# Editing a nanobody against a bacterial DNA-binding protein

The target was a bacterial DNA-binding protein: MSSDEVLLSVAQAAERFGTSERFPRRLIAERRIRFVRLGRHVRIPAGAVDEFIQEGTVEPLSVRWRAGKVA

The starting binder was a nanobody: QVQLVESGGGVVQPGRSLRLSCAASGFTSSTYNMGWYRQAPGKQRELVASILIREGEINYADSVKGRFTISRDNSKNTMYLQMNSLKPEDTAVYYCATRTFDSRRGEIYIHWGQGTQVTVSS

Computed backbone of the complex, before any changes:
Amino acid sequence: MSSDEVLLSVAQAAERFGTSERFPRRLIAERRIRFVRLGRHVRIPAGAVDEFIQEGTVEPLSVRWRAGKVA
Amino acid sequence: QVQLVESGGGVVQPGRSLRLSCAASGFTSSTYNMGWYRQAPGKQRELVASILIREGEINYADSVKGRFTISRDNSKNTMYLQMNSLKPEDTAVYYCATRTFDSRRGEIYIHWGQGTQVTVSS
Repeated sequence: MSSDEVLLSVAQAAERFGTSERFPRRLIAERRIRFVRLGRHVRIPAGAVDEFIQEGTVEPLSVRWRAGKVA
Repeated sequence: QVQLVESGGGVVQPGRSLRLSCAASGFTSSTYNMGWYRQAPGKQRELVASILIREGEINYADSVKGRFTISRDNSKNTMYLQMNSLKPEDTAVYYCATRTFDSRRGEIYIHWGQGTQVTVSS
């Protein structure tokens, strides 16, 4: 198990993506993201969300362009 | 630095339309999401509509589906929210927002505009 063992609800995953809950539910239904079942609930590892976001993201040439973070 | 400027808010009667604009600058390749959020008095800020930049996936809150349309001008960093069939429940401050992912820290940063007031009342 990786350092991303934090398990998110569908609602929490949606907040992290910045989408409605339908999007993570669709990813689960289409098997496009790893998830676990805890009883009748489905959970998404936080690292799985991050990997999905990072997939296709080119490493920034300069982090100096980050808004609001450079203090 | 990401800068977001909203415009187009106002006071309208129920059933009318408004179009919000968000002029954005300072995006990086790590910016993965653009969207509109709203906050009514006494309520938590909630997602209204968003676009996943890489996938082009558009997402709407259930409460606005079929009435609101988000769009982007691909030649400019400008995002729009067309709001039709407005209801008093849509009264809120509307915020343009972007999200960036810092892969080195594993952190997501949300960048907010200053907001534009939308009031729907008879």

The site combined target residues E15 to R26, including a short loop at G18 to S20, with target R32 and a helix at D50 to G56. All three binder loops, CDR1, CDR2 and CDR3, contacted it, as did part of the framework. Residues are numbered sequentially along each chain, not by an antibody scheme.

All structures and outcomes here were computational predictions, not laboratory measurements. Each variant was made from, and compared with, the best design so far, called the incumbent.

## G to R at position 26 and S to K at position 30

In CDR1, binder G26 had no stable target contact, and S30 only grazed target T57. Predicted binding was weaker, and both edits were dropped. Neither new side chain engaged the target, and the binder adopted a different pose. The contacts did not explain the loss.

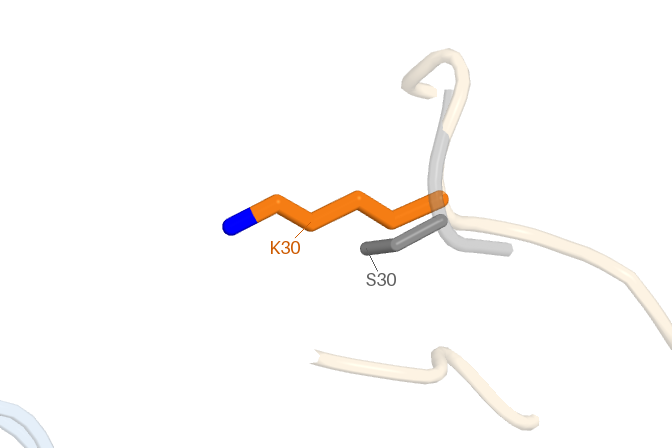
S to K at position 30, with the old binder overlaid on the new pose, the old side chain gray and the new orange; target residues, blue in close-ups, are too distant to appear. The close-ups each come from a single predicted structure, whose polar contacts are dashed; the text counts only contacts that most of the models share.

## N to L at position 59 and R to N at position 104

Binder N59 in CDR2 rested against target T19, while binder R104 in CDR3 had no steady partner. The variant was predicted to bind worse and was set aside. No reliable pose emerged. Leucine may have suited the polar target loop poorly, but the edits were not separated.

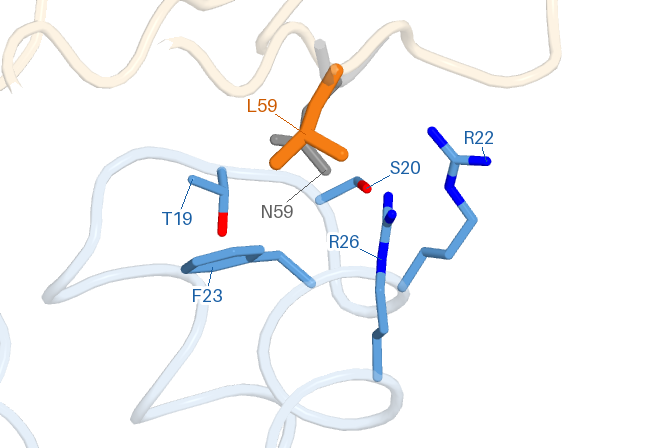
N to L at position 59, with target T19, S20, R22, F23 and R26.

## Y to F at position 32 and N to S at position 33

Binder Y32 in CDR1 lay against target F17 and I53 and hydrogen-bonded to the R16 backbone. Binder N33 bonded to the backbone of target F17 and G18. The pair weakened predicted binding and was discarded. The variant could not be placed confidently, perhaps because serine was too short to reach asparagine's partners.

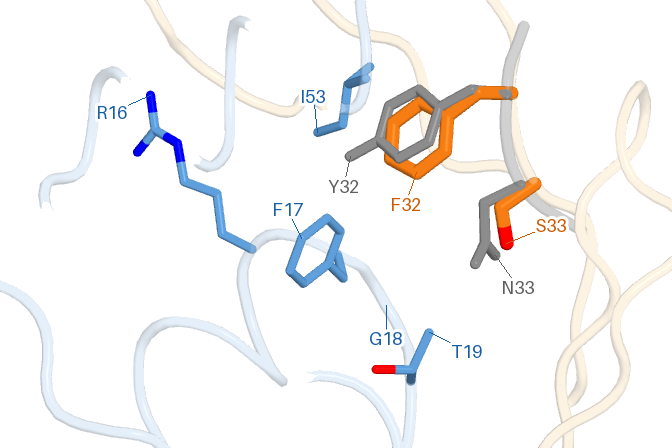
Y to F at position 32 and N to S at position 33, overlaid on the earlier pose, with target R16 to T19 and I53.

## T to I at position 31

Binder T31 in CDR1 made no lasting contact with the target. This variant was predicted to bind more tightly and became the incumbent. I31 made no steady contact either, but the pose shifted and binder N59 gained a hydrogen bond to target S20. The benefit was probably indirect, through the seating of the loop.

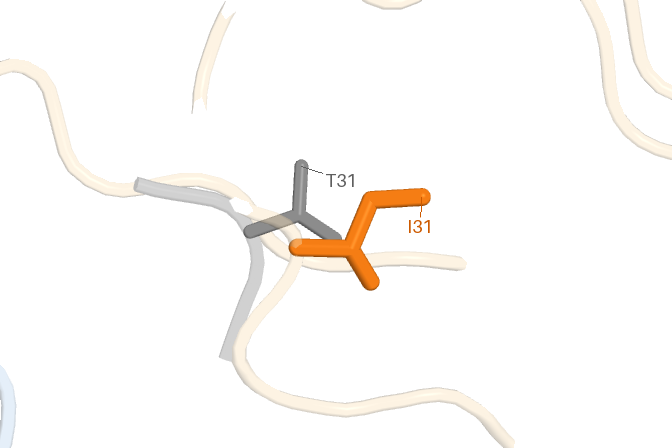
T to I at position 31, with the old binder overlaid on the new pose and no target residue near enough to draw.

## Y to F at position 32 and R to A at position 54

Binder Y32 still touched target R16, F17 and I53, and binder R54 in CDR2 lay against target G56. Predicted binding was about the same, so the incumbent stayed. F32 lost the backbone bond but kept the ring contacts, and A54 still reached target G56. Neither the hydroxyl nor the long charged side chain appeared essential.

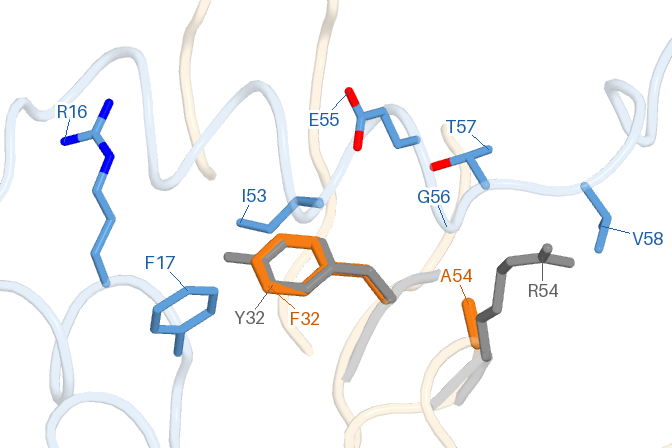
Y to F at position 32 and R to A at position 54, with target R16, F17, I53 and E55 to V58.

## I to W at position 108

Binder I108 in CDR3 leaned on target R16. With tryptophan, the binder was predicted to bind more weakly, and the incumbent remained.

W108 contacted target R16 and I53 and hydrogen-bonded to D50. Binder I31 gained a backbone bond with target V58, binder Y32 reached target G56, and binder R99 bonded to the target R16 backbone. However, binder Y32 and N33 lost their bonds to target R16 and G18, respectively, and binder R99 lost a salt bridge with target E15. Accommodating the large ring apparently cost more than it returned.

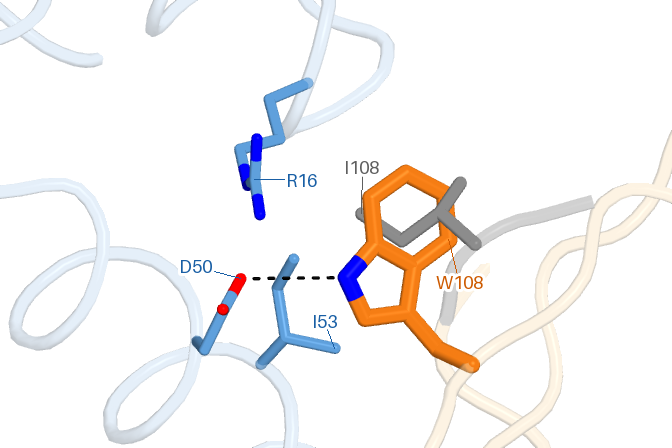
I to W at position 108, with target R16, D50 and I53.

## R to Y at position 99

Binder R99 in CDR3 held target E15 through a salt bridge and a bond to its backbone, and also touched target G18. Predicted binding was much weaker, and the edit was rejected. There was no dependable pose to inspect. Tyrosine removed the charge, and its rigid ring may have fitted badly so near the target backbone.

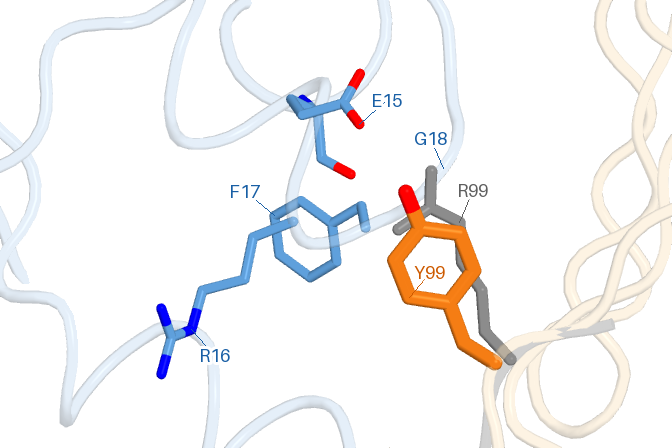
R to Y at position 99, overlaid on the earlier pose, with target E15 to G18.

## S to L at position 50 and G to H at position 106

Binder S50 in CDR2 hydrogen-bonded to the target G18 backbone, while binder G106 in CDR3 brushed target R16 and D50. This variant was predicted to bind far worse and was dropped. Its placement was uncertain. Leucine cannot replace a hydroxyl's bond, and both edits added bulk near the target, so either could have been responsible.

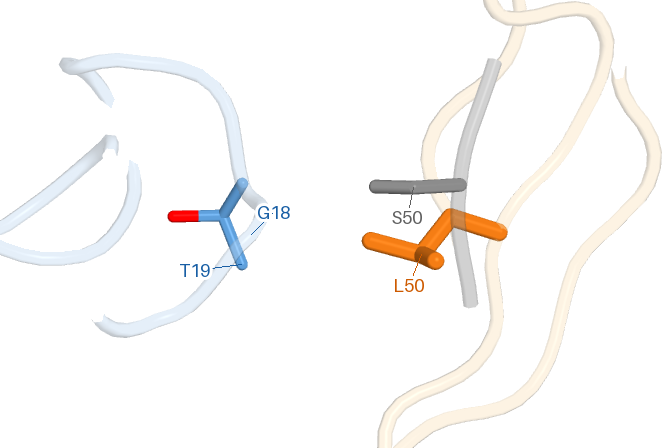
S to L at position 50, with target G18 and T19.

## S to Y at position 30 and F to N at position 101

Binder S30 lightly touched target T57 and V58, and binder F101 in CDR3 covered target D50, I53 and Q54. Weaker predicted binding left the incumbent in place.

In a shifted pose, Y30 met target T57, while N101 touched target I53 and bonded to Q54. Binder Y32 lost contact with target F17, and the salt bridges from binder D62 and R99 to target R22 and E15 disappeared. These losses may have outweighed the gains, though neither edit was isolated.

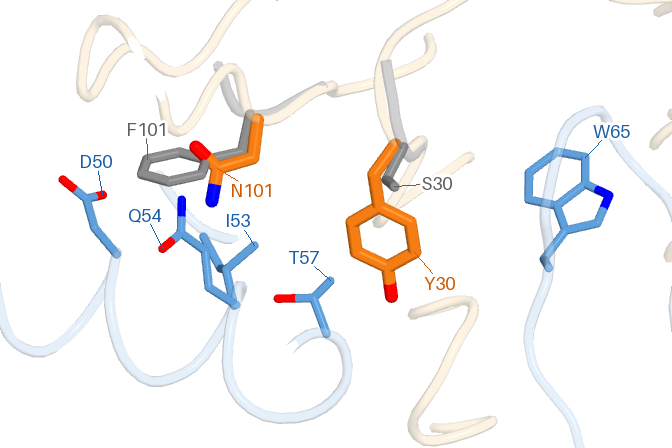
F to N at position 101 and S to Y at position 30, with the old binder overlaid on the new pose beside target D50, I53, Q54, T57 and W65.

## Y to Q at position 32 and N to Y at position 59

Binder Y32 engaged target R16, F17 and I53, while binder N59 touched target T19 and bonded to S20. The variant was predicted to bind much more weakly and was not kept. No trustworthy pose was found. Loss of the ring against a hydrophobic patch and crowding of the target loop were both plausible causes.

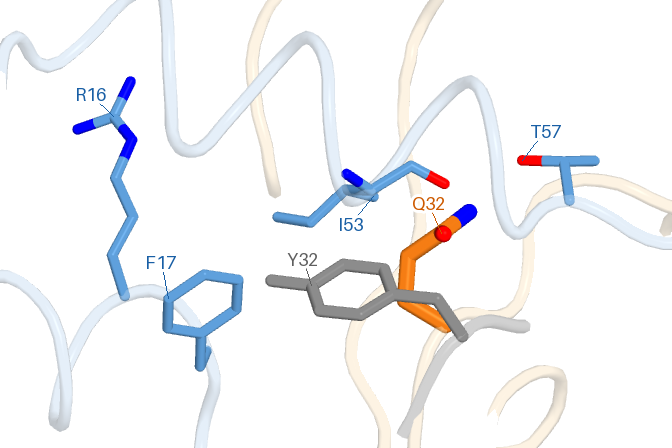
Y to Q at position 32, overlaid on the earlier pose, with target R16, F17, I53 and T57.

## Y to F at position 32 and E to V at position 55

Binder Y32 sat against target F17 and I53 and bonded to R16. Binder E55 in CDR2 formed a salt bridge with target R32 and touched target F52. Predicted binding hardly changed, and neither edit was adopted. F32 kept its ring contacts, and V55 still met target F52. The lost salt bridge may have contributed little, or valine's nonpolar contact may have compensated.

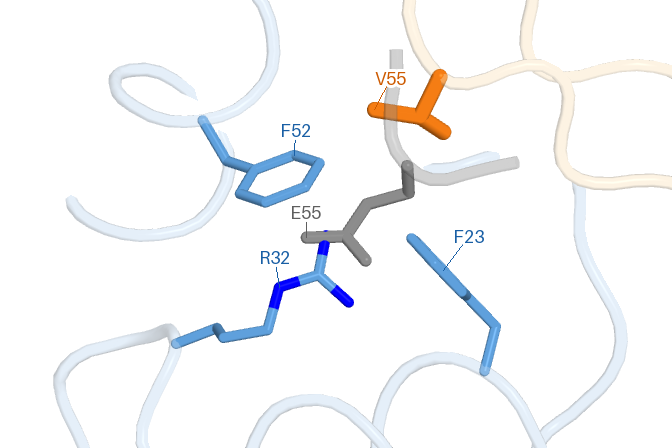
E to V at position 55, with target F23, R32 and F52.

## Y to F at position 32

Alone, this edit removed just the binder hydroxyl near the target R16 backbone. Predicted binding was essentially unchanged, and the incumbent stood. F32 remained against target F17 and I53, and binder N59 gained a bond to the target S20 backbone. The ring thus seemed to be the useful part, which pointed to serine at position 33 as the likelier cause of that earlier pair's loss.

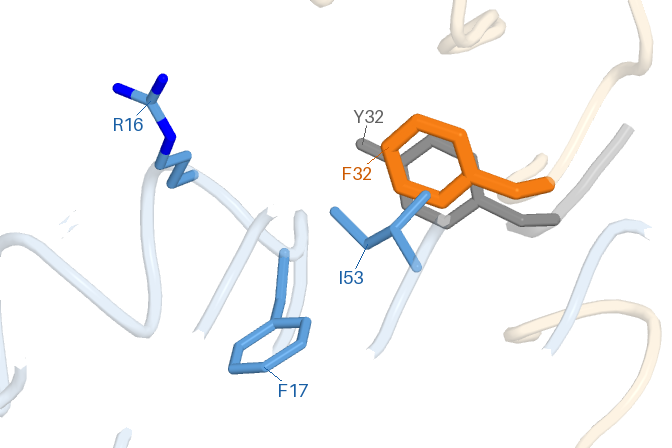
Y to F at position 32, with target R16, F17 and I53.

## Y to F at position 32 and I to W at position 108

Binder Y32 and I108 both contacted target R16, with Y32 also against target F17 and I53. Together the edits made predicted binding stronger, and both entered the incumbent.

The pose shifted, settling F32 among target F17, F52, I53 and G56. W108 lay against target R16, D50 and I53 and hydrogen-bonded to D50. In CDR1, F27 met target P60, S30 bonded to target T57, and I31 paired backbone to backbone with target V58. Binder N33 lost its bond to target G18, and binder L52 and E55 left target T19 and F52, respectively.

Singly, one edit had been neutral and the other harmful, so the gain required the combination. Tryptophan alone had cost Y32 its hydrogen bond. Removing the unpaired hydroxyl plausibly let the ring sit deeper in the hydrophobic patch.

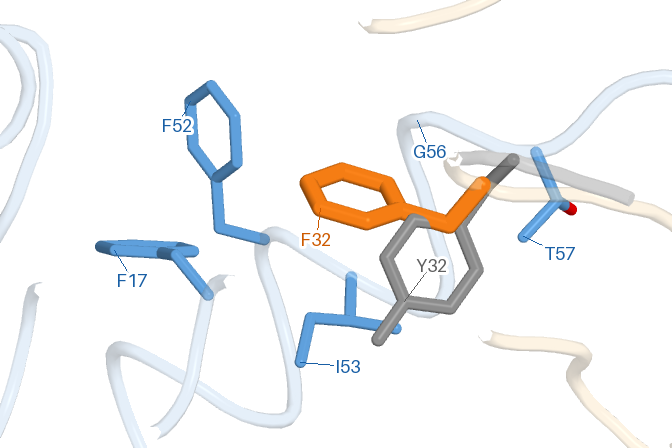
Y to F at position 32, with the old binder overlaid on the new pose beside target F17, F52, I53, G56 and T57.

## E to D at position 55 and R to I at position 99

Binder E55 paired with target R32. Binder R99 now bonded to the backbone of target E15 and R16 and touched F17. The variant was predicted to bind worse and was discarded.

The shorter D55 scarcely reached target R32, and I99 kept only the contact with target F17. Binder F32 and F101 gained contacts with target T57 and I53, respectively, but binder N59 lost a bond to target S20 and W108 lost its packing against target D50. Lost polar contacts may have mattered, but neither edit could be singled out.

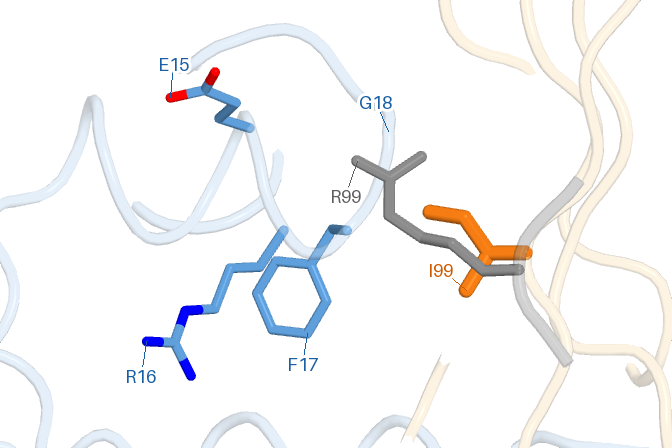
R to I at position 99, with target E15 to G18.

## I to L at position 53 and R to T at position 99

Binder I53 in CDR2 rested on target V58, and binder R99 contacted target E15, R16 and F17. This variant was predicted to bind better and replaced the incumbent.

L53 stayed against target V58, while T99 only skimmed target I53. Binder L52 and E55 regained target T19 and F52, although W108 lost its packing against target D50. Arginine's bonds were evidently dispensable here. A small polar residue at position 99, leucine's different shape, or both may have let CDR2 settle closer.

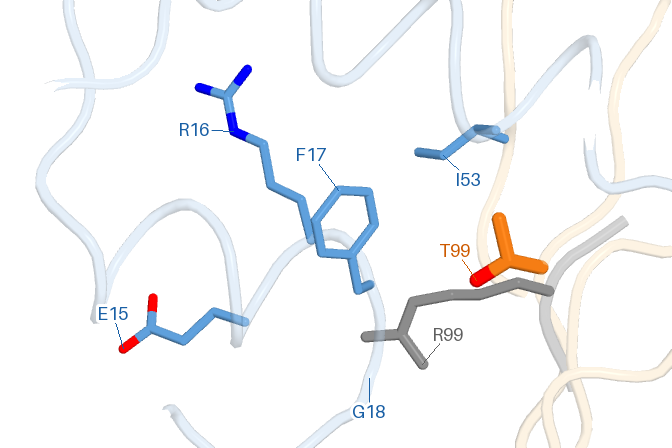
R to T at position 99, with target E15 to G18 and I53.

## I to L at position 31

Binder I31 shared a backbone hydrogen bond with target V58 and lay against target P60. Predicted binding became far weaker, so isoleucine was retained. The variant yielded no convincing pose. Isoleucine and the original threonine both branch at the beta carbon, unlike leucine, and that shape may have helped hold CDR1 in position.

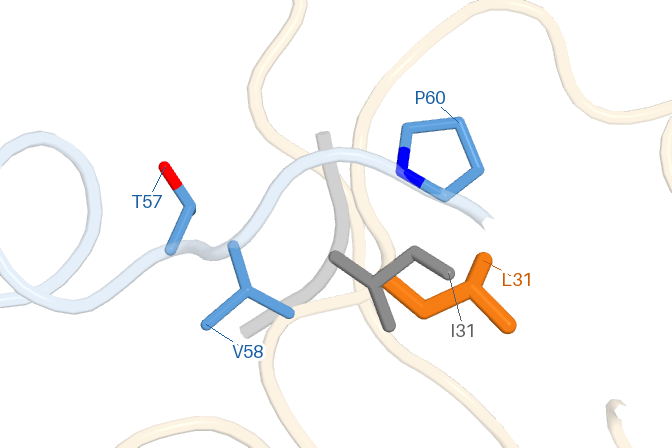
I to L at position 31, overlaid on the earlier pose, with target T57, V58 and P60.

## R to S at position 104

Binder R104 had no persistent target partner. The variant was predicted to bind about as well as the incumbent, which was kept. S104 also made no steady contact, suggesting that this side chain lay outside the interface. By extension, leucine at position 59 was the likelier liability in the earlier variant that changed both positions.

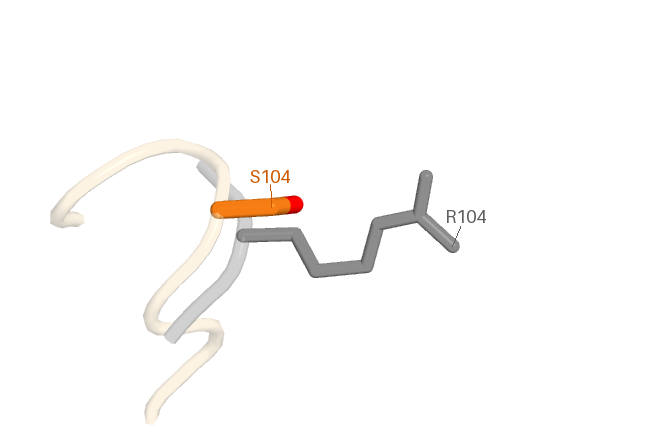
R to S at position 104, with no target residue near enough to draw.

## The final design and what the target favored

The best design overall was the last incumbent: QVQLVESGGGVVQPGRSLRLSCAASGFTSSIFNMGWYRQAPGKQRELVASILLREGEINYADSVKGRFTISRDNSKNTMYLQMNSLKPEDTAVYYCATTTFDSRRGEWYIHWGQGTQVTVSS

It carried T to I at position 31, Y to F at position 32, I to L at position 53, R to T at position 99 and I to W at position 108. It was predicted to bind far better than the starting design, with moderate confidence in the modelled interface.

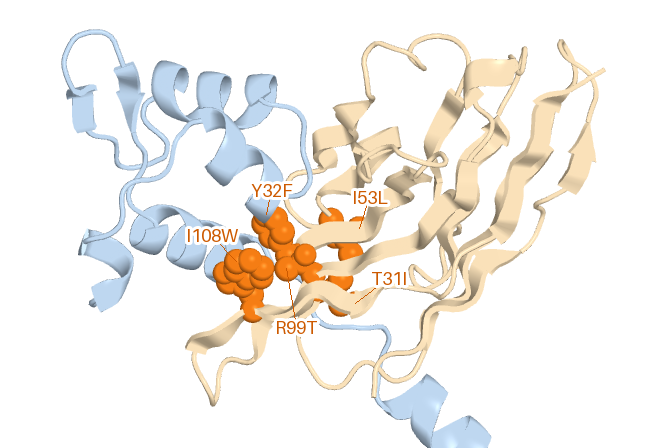
The final complex, with the target pale blue, the binder pale orange and side chains that differ from the start as orange spheres.

The predictions favored phenylalanine at binder position 32, against target F17, F52 and I53, together with tryptophan at position 108, which supplied a broad ring and a hydrogen bond to target D50. They also favored isoleucine at position 31, where CDR1 ran along target T57 to P60, and leucine at position 53 paired with threonine at position 99.

The best model kept small polar residues, binder N33, S50 and N59, bonded to the target backbone between F17 and S20. It also kept binder F101 against target Q54, and acidic binder E55, E57 and D62 opposite target R32, R26 and R22. Positions 54, 55 and 104 each tolerated an uncharged replacement.

The predictions argued against leucine at position 31, tyrosine at position 99, and tryptophan at position 108 while position 32 remained tyrosine. Less certainly, because the edits came in pairs, they disfavored added bulk at positions 30, 50, 59 and 106, a shorter side chain at position 33, and loss of the rings at positions 32 and 101.